# Design review: a nanobody against a Roadblock/LAMTOR2 domain protein

The target is a Roadblock/LAMTOR2 domain-containing protein from the Methanobacteriaceae, and the sequence used may be one domain of it.

Target sequence: MDKKEINIYLKQLVEGTQSNINGILIIQKNGQIINSVLPDQIDAQKISLFGTILVGSGERACDELNKGKLKQVMVGGDFGKIIFISNGDDEFLGALVPFETNYDDVLIELEIIAALINTLN

Starting nanobody (VHH): QVQLVESGGALVQPGGSLRLSCAASGFTGNIKVGRWYRQAPGKEREWVAGMSRLFDVTSYEDSVKGRFTISRDDARNTVYLQMNSLKPEDTAVYYCNVVNRGAYWGQGTQVTVSS

Modelled complex:
Amino acid sequence: MDKKEINIYLKQLVEGTQSNINGILIIQKNGQIINSVLPDQIDAQKISLFGTILVGSGERACDELNKGKLKQVMVGGDFGKIIFISNGDDEFLGALVPFETNYDDVLIELEIIAALINTLN
Amino acid sequence: QVQLVESGGALVQPGGSLRLSCAASGFTGNIKVGRWYRQAPGKEREWVAGMSRLFDVTSYEDSVKGRFTISRDDARNTVYLQMNSLKPEDTAVYYCNVVNRGAYWGQGTQVTVSS
Repeated sequence: MDKKEINIYLKQLVEGTQSNINGILIIQKNGQIINSVLPDQIDAQKISLFGTILVGSGERACDELNKGKLKQVMVGGDFGKIIFISNGDDEFLGALVPFETNYDDVLIELEIIAALINTLN
Repeated sequence: QVQLVESGGALVQPGGSLRLSCAASGFTGNIKVGRWYRQAPGKEREWVAGMSRLFDVTSYEDSVKGRFTISRDDARNTVYLQMNSLKPEDTAVYYCNVVNRGAYWGQGTQVTVSS
């Protein structure tokens, strides 16, 4: 799958009626946003900033507490969840979801996205 | 060349069981995500079940939860759907979707639940 096909897939997930995903981002660990599909009112740069902090802290916590490599970080608020997953050494993916969204469903979808992205490299 | 072969579809009576298989070949590496979809006559294809190898999680559409189980065999690059307590409403063509380096679809296998 090429870069255009991945962008179409992300857009279909966010804009489609079958997905509970409100936004998706692909972010380098230096904070650079590679791709994002977000509602217009959502500031992608804020998500990248907080994602970098949360993923970096999660990686350090896993290392210091002997939990191995970070797989995921989830932050839950009253009105929604933000889920990040690692994608190799240099990237992570983020998803914005409603609070009632099944966590396992989002992890499955993010793994699909990660797998498709890795075919570009 | 990647090839997916679904099997196991049959005619069964209500309350019966079937096990669907989706064997993948031509892959480099293991199946990362396995999913099952179904399409009844005159309806759109709908998601049924999914699983992730990395996170070791499974998920199910509400109407099949507790009756269907998705699983995998990494050595055979195969995804399964165990379907118990089958109902006429489960009648559909079942499609396998597999993700590793790309996303691939099988050709479908017919499940018919009828007296």

Numbering is sequential along each chain, with no antibody scheme. The site is a helical stretch of the target from Asp104 to Thr119, together with loop residue Lys71 and strand residues Gln72, Ile85 and Ser86. It mixes acidic side chains (Asp104, Asp105, Glu111) with hydrophobic ones (Leu107, Ile108, Ile112, Leu116), and the starting binder meets it mostly through CDR2.

Nothing here is measured in a laboratory: structures and effects alike are computed predictions. Each design is made from the running best and compared with it, and its substitutions carry forward only if it does better.

## The CDR1 edge and the CDR2 face

Relative to the starting design, p.Lys32His makes the predicted interaction far weaker. Binder Lys32, in CDR1, only grazes target Glu111 and Ala115, yet with histidine there is no reliable placement of the binder. Such light contacts do not explain so large an effect, though losing a positive charge near an acidic surface may contribute.

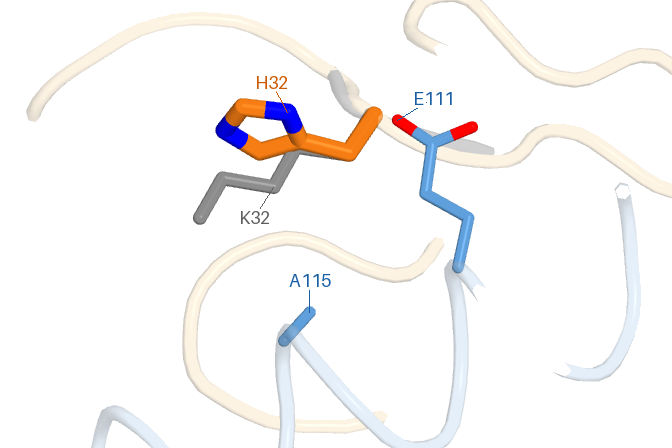
Binder p.Lys32His, overlaid on the earlier pose, with the old side chain gray, the new one orange, and target Glu111 and Ala115 blue. In every panel, a dashed line is a polar contact in that particular model; the description keeps to bonds found in a majority of the models.

The combination of p.Arg35Ser, p.Phe55Lys and p.Arg101Gly is computed to be strongly unfavorable. In the running best, binder Arg35 rests on target Ile112, and binder Arg101 brushes Ala115 and Thr119. Binder Phe55 nestles among target Lys71, Gln72, Ile85, Leu107 and Glu111. The variant has no dependable bound structure. Trading that ring for a charge in a partly hydrophobic niche is a plausible cause, but it is not tested alone.

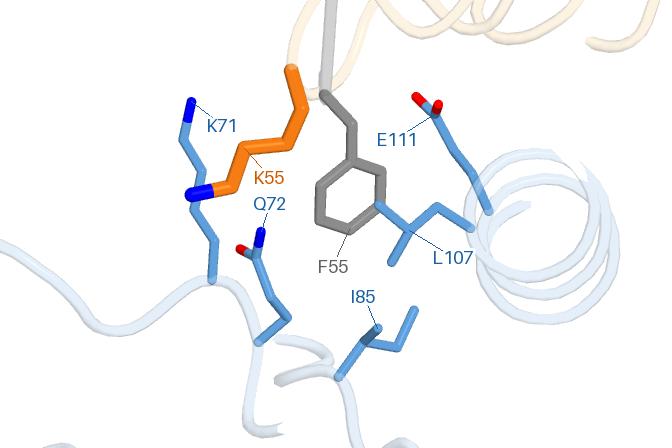
Binder p.Phe55Lys, overlaid on the earlier pose, among target Lys71, Gln72, Ile85, Leu107 and Glu111.

With p.Ser59Glu, the binder is predicted to hold the target far less tightly. Binder Ser59 hydrogen-bonds to target Asp105, whereas the glutamate variant cannot be placed with confidence. A hydroxyl can donate a hydrogen bond to aspartate, while a longer, negatively charged side chain probably repels it.

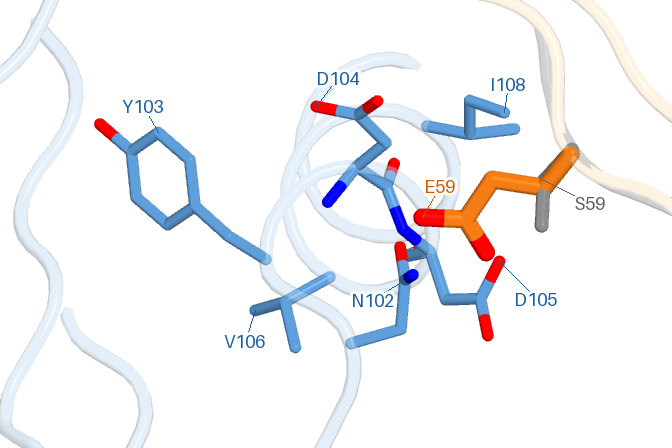
Binder p.Ser59Glu, overlaid on the earlier pose, near target Asp104, Asp105 and Ile108.

Relative to the running best, p.Leu54Gln leaves the modelled interaction about as strong as before, and it is not kept. Binder Leu54 lies against target Lys71 and Glu111 and has a backbone hydrogen bond to Lys71. Glutamine gives up the packing but shows backbone bonds to both residues, so loss and gain may roughly cancel.

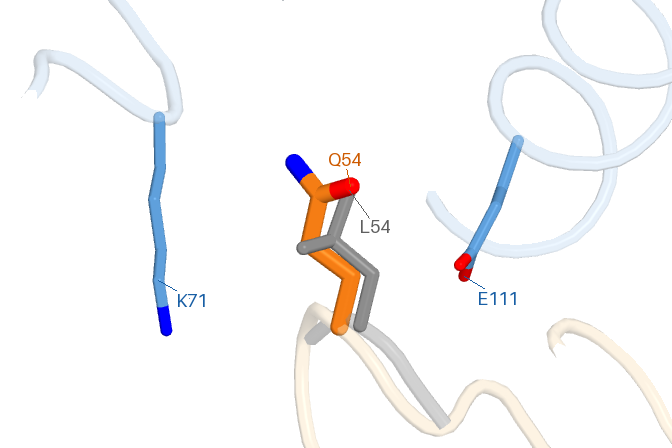
Binder p.Leu54Gln beside target Lys71 and Glu111.

The substitution p.Lys32Leu is predicted to be unfavorable. Leucine skims target Glu111 and Ala115 just as lysine does, so the contacts do not account for the drop. Both histidine and leucine lack lysine's full positive charge, which suggests that binder position 32 contributes electrostatic attraction from a distance.

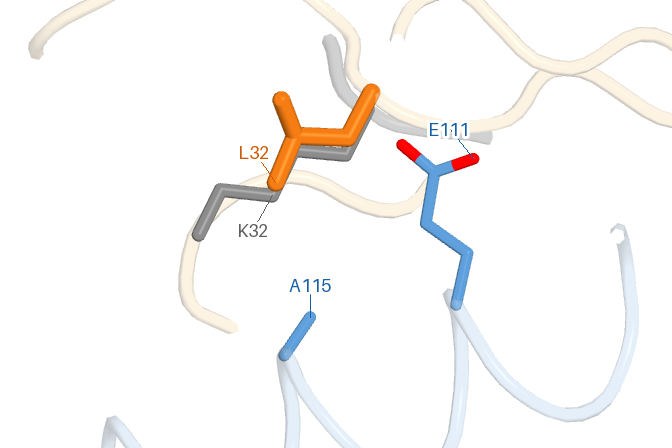
Binder p.Lys32Leu near target Glu111 and Ala115.

## The hydrophobic side of the target helix

With p.Ala103Ile, the binder is expected to grip the target more tightly, and this design replaces the start as the running best. Binder Ala103, in CDR3, scarcely reaches target Leu116, while isoleucine packs against it. The larger hydrophobic side chain probably closes a gap and shields more nonpolar surface from water.

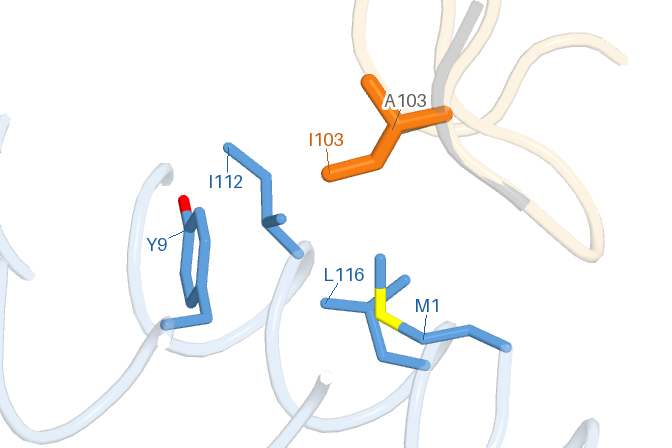
Binder p.Ala103Ile with target Met1, Tyr9, Ile112 and Leu116.

Against that running best, p.Val57Leu weakens the computed interaction. Binder Val57 sits on target Asp104 and Ile108. Leucine keeps Asp104 but exchanges Ile108 for Leu107, and binder Ser52 also loses its packing on Ile108. Extra length at a position already in contact may ease CDR2 away from that isoleucine, so valine stays.

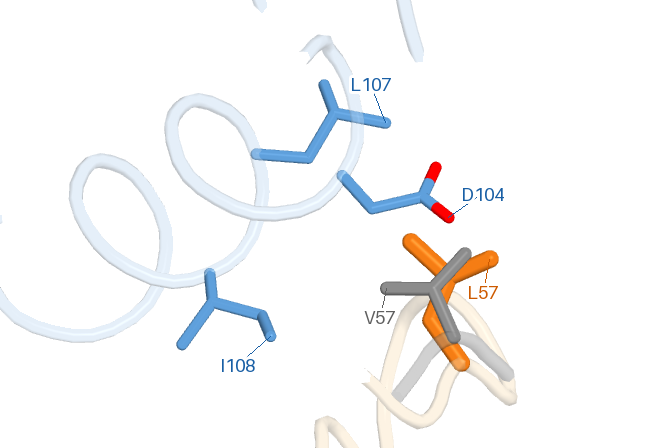
Binder p.Val57Leu with target Asp104, Leu107 and Ile108.

## Around target Ser86 and Glu111

The substitution p.Leu54Arg is modelled as favorable and joins Ile103 in the running best. Beforehand, binder Leu54 packs against target Lys71 and Glu111, here with backbone hydrogen bonds to both. Arginine retains only the backbone bond to Lys71, but adds hydrogen bonds to the side chain and backbone of target Ser86. Its reach and multiple donors probably explain the gain, since the shorter glutamine shows neither these bonds nor a benefit.

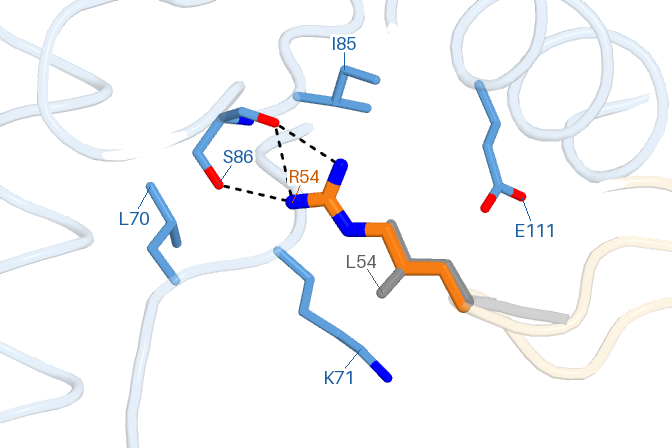
Binder p.Leu54Arg with target Lys71, Ile85, Ser86 and Glu111.

With p.Lys32Glu, p.Arg54His and p.Ser59Lys, predicted binding is far looser. Binder Glu32 packs against target Ala115 but brings its negative charge close to Glu111. Binder His54 returns to leucine-like contacts and forfeits the bonds to target Ser86. Binder Lys59 lies across target Asn102, Asp104, Asp105 and Ile108 without serine's hydrogen bond. Elsewhere, binder Val33 gains target Ile108 while binder Arg35 leaves Ile112. Any of the three substitutions could contribute to the loss.

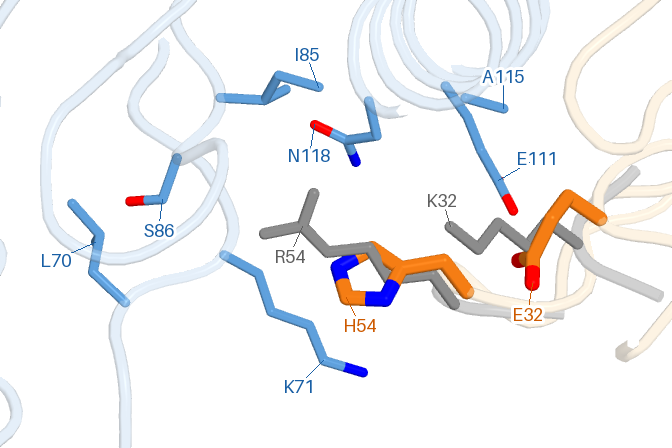
Binder p.Arg54His and p.Lys32Glu with target Lys71, Ser86, Glu111 and Ala115.

Relative to the running best, p.Arg53Ser, p.Arg54Asp and p.Phe55Tyr make the modelled interaction much weaker. Binder position 53 stays at the fringe of target Glu111. Binder Tyr55 preserves the phenylalanine's contacts and adds a hydrogen bond to the backbone of target Lys71. Binder Asp54 is the likeliest source of trouble, as it loses target Ser86 and sets a carboxylate beside Glu111, though its effect is not isolated. Binder Ser52 also slips off target Ile108.

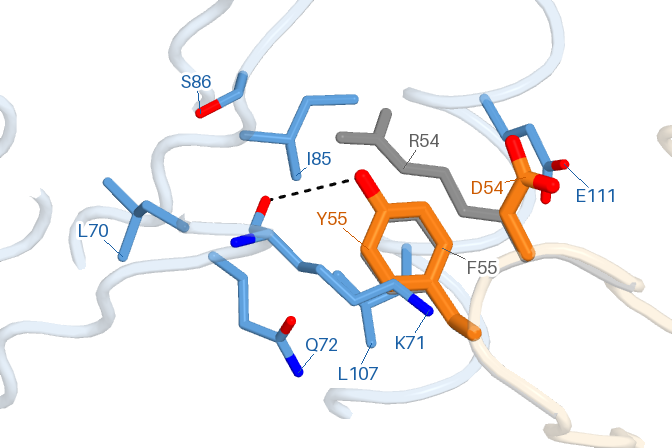
Binder p.Phe55Tyr and p.Arg54Asp with target Lys71, Gln72, Ser86, Leu107 and Glu111.

Together, p.Ser52Trp, p.Arg54Leu and p.Asn100Tyr are predicted to be highly unfavorable. In the running best, binder Ser52 touches target Ile108 and hydrogen-bonds to Glu111, while binder Asn100 only just meets Ala115. The variant yields no trustworthy complex. Leucine at binder position 54 allows one in earlier designs, so suspicion falls on the new aromatics, especially a tryptophan in the space of a serine.

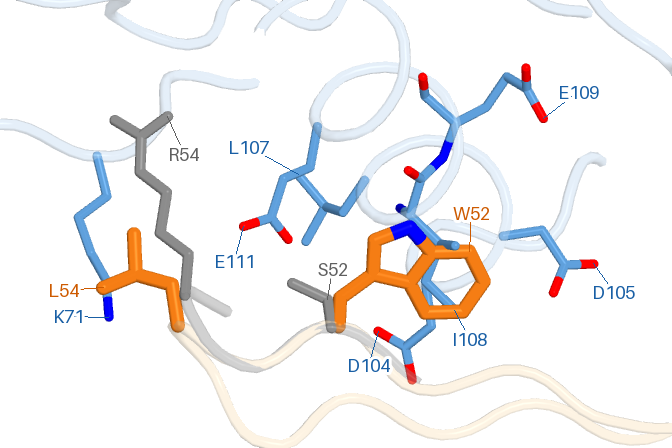
Binder p.Arg54Leu and p.Ser52Trp, overlaid on the earlier pose, near target Lys71, Leu107, Ile108 and Glu111.

With p.Val33Asn, p.Gly50Ser and p.Arg53Ile, the binder is expected to bind about as tightly, and the running best stands. Binder Asn33 keeps valine's contact with target Ile112 but drops Glu111. Binder Ser50 settles on target Ile108, which glycine hardly reaches, and binder Ile53 has no consistent partner. Elsewhere in the binder, Ser52 trades its hydrogen bond to target Glu111 for packing, Arg54 gains a salt bridge to that glutamate, and Val99 picks up target Ala115. These shifts seem to offset one another.

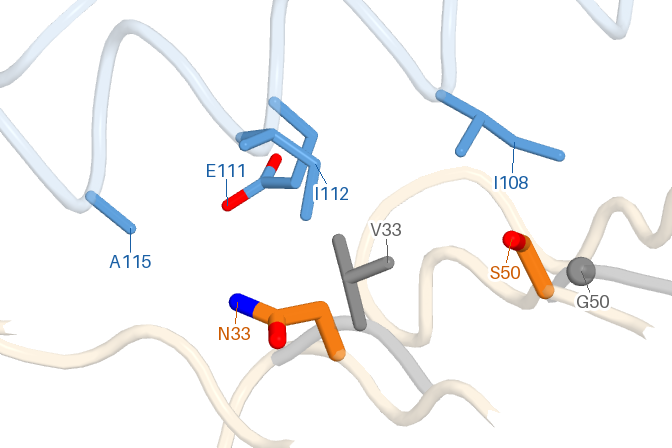
Binder p.Val33Asn and p.Gly50Ser with target Ile108, Glu111, Ile112 and Ala115.

Compared with the running best, p.Arg54Ser, p.Phe55Val and p.Ser59Leu greatly weaken the predicted interaction. They remove the arginine that bonds to target Ser86, the ring beside Ile85 and Leu107, and the hydroxyl that bonds to Asp105. No convincing binding arrangement remains, and the share of each substitution is unknown.

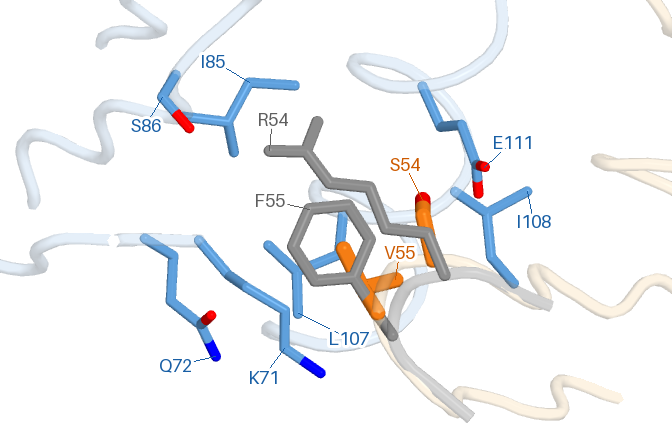
Binder p.Phe55Val and p.Arg54Ser, overlaid on the earlier pose, with target Lys71, Ile85, Ser86, Leu107 and Glu111.

## Binder position 52 and the CDR3 edge

The set p.Ser52Ala, p.Arg101Glu and p.Gly102Lys is computed to be favorable, and all three enter the running best. Binder Ala52 keeps target Ile108 and packs against Glu111 instead of hydrogen-bonding to it. Binder Glu101 rests on target Thr119, which arginine only brushes, and the faint contact at binder position 102 moves from Thr119 to Leu116. Binder Arg54 also gains a salt bridge with target Glu111, and binder Val57 adds Leu107.

Removing the serine hydroxyl may free the glutamate to pair with arginine. However, the same exchange appears without net benefit in the design containing p.Val33Asn, so neither the bridge nor any one substitution can take the credit.

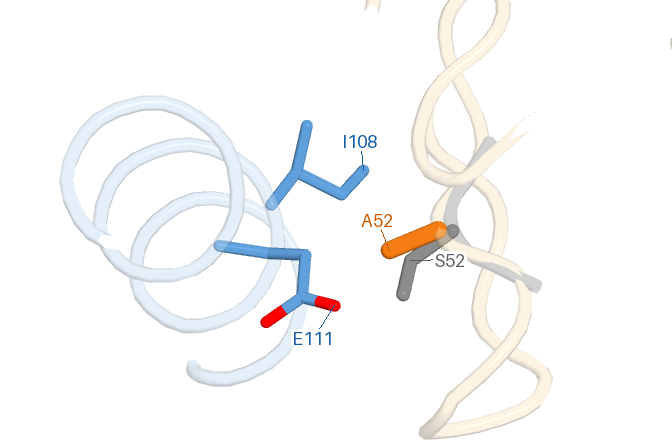
Binder p.Ser52Ala beside target Ile108 and Glu111.

With p.Ala52Asp, the binder is predicted to bind far less tightly. Alanine fits against target Ile108 and Glu111, whereas the aspartate variant has no reliable pose. A carboxylate here would probably be shielded from water by the isoleucine and repelled by the glutamate.

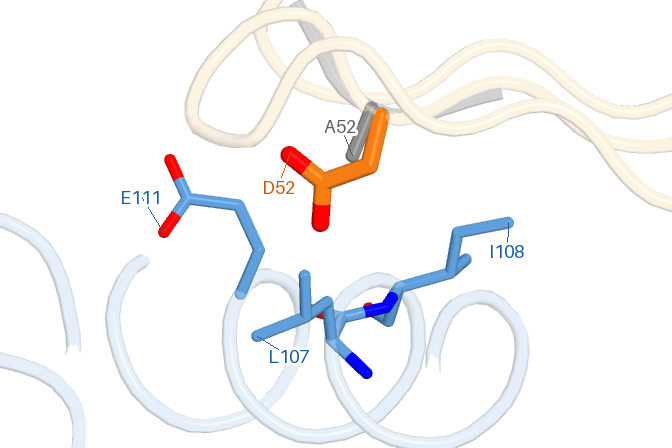
Binder p.Ala52Asp, overlaid on the earlier pose, near target Leu107, Ile108 and Glu111.

Relative to the running best, p.Ala52Ser, p.Arg54Lys and p.Ile103Glu make the computed interaction weaker. Binder Ser52 regains its hydrogen bond to target Glu111. Binder Lys54 still reaches the backbone of target Ser86, but lacks arginine's bond to that side chain and its salt bridge to Glu111. Binder Glu103 retains only a glancing contact with target Leu116. Both the polar and the hydrophobic losses may matter.

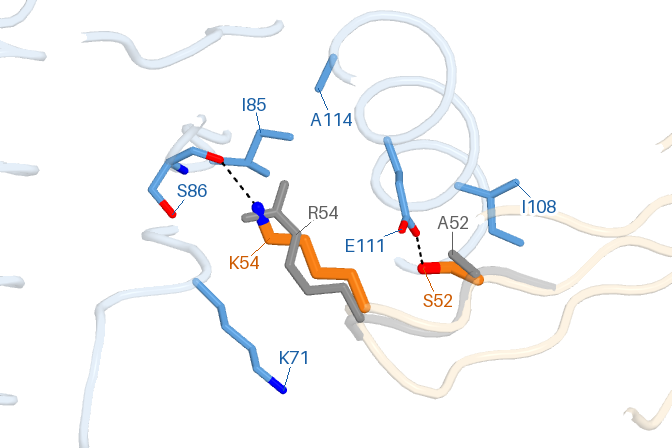
Binder p.Arg54Lys and p.Ala52Ser with target Lys71, Ser86, Ile108 and Glu111.

## The whole interface

The best design overall carries p.Ser52Ala, p.Leu54Arg, p.Arg101Glu, p.Gly102Lys and p.Ala103Ile. It is predicted to do far better than the start, and its interface is modelled with confidence.

Final sequence: QVQLVESGGALVQPGGSLRLSCAASGFTGNIKVGRWYRQAPGKEREWVAGMARRFDVTSYEDSVKGRFTISRDDARNTVYLQMNSLKPEDTAVYYCNVVNEKIYWGQGTQVTVSS

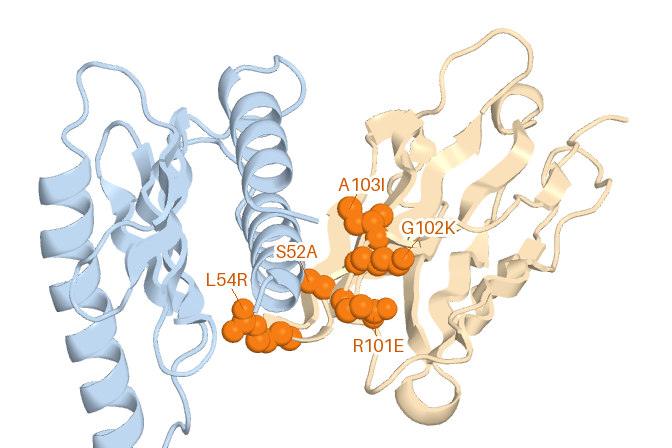
The final complex, with the target pale blue, the binder pale orange and the side chains that differ from the start as orange spheres.

The predictions favor a binder anchored by CDR2. At binder position 54 they prefer arginine, which spans target Ser86 and Glu111. Position 52 appears to need a small, uncharged residue against target Ile108 and Glu111. At position 57 valine is preferred to leucine, and at position 59 serine supplies a hydrogen bond to target Asp105. Binder Phe55 is worth keeping for its broad packing, although it is only ever replaced alongside other substitutions.

Outside CDR2, the predictions favor hydrophobic Ile103 against target Leu116 and positively charged Lys32 near target Glu111. Binder Val33, Arg35 and Val99 cover target Ile112, while binder Glu101 and Lys102 are supported only as a package with Ala52.

They disfavor acidic side chains facing target Asp105 or Glu111, as single substitutions show at binder positions 52 and 59 and combined ones suggest at 32 and 54. They also argue for caution with added bulk at binder positions 52 and 57, where compact side chains already meet target Ile108.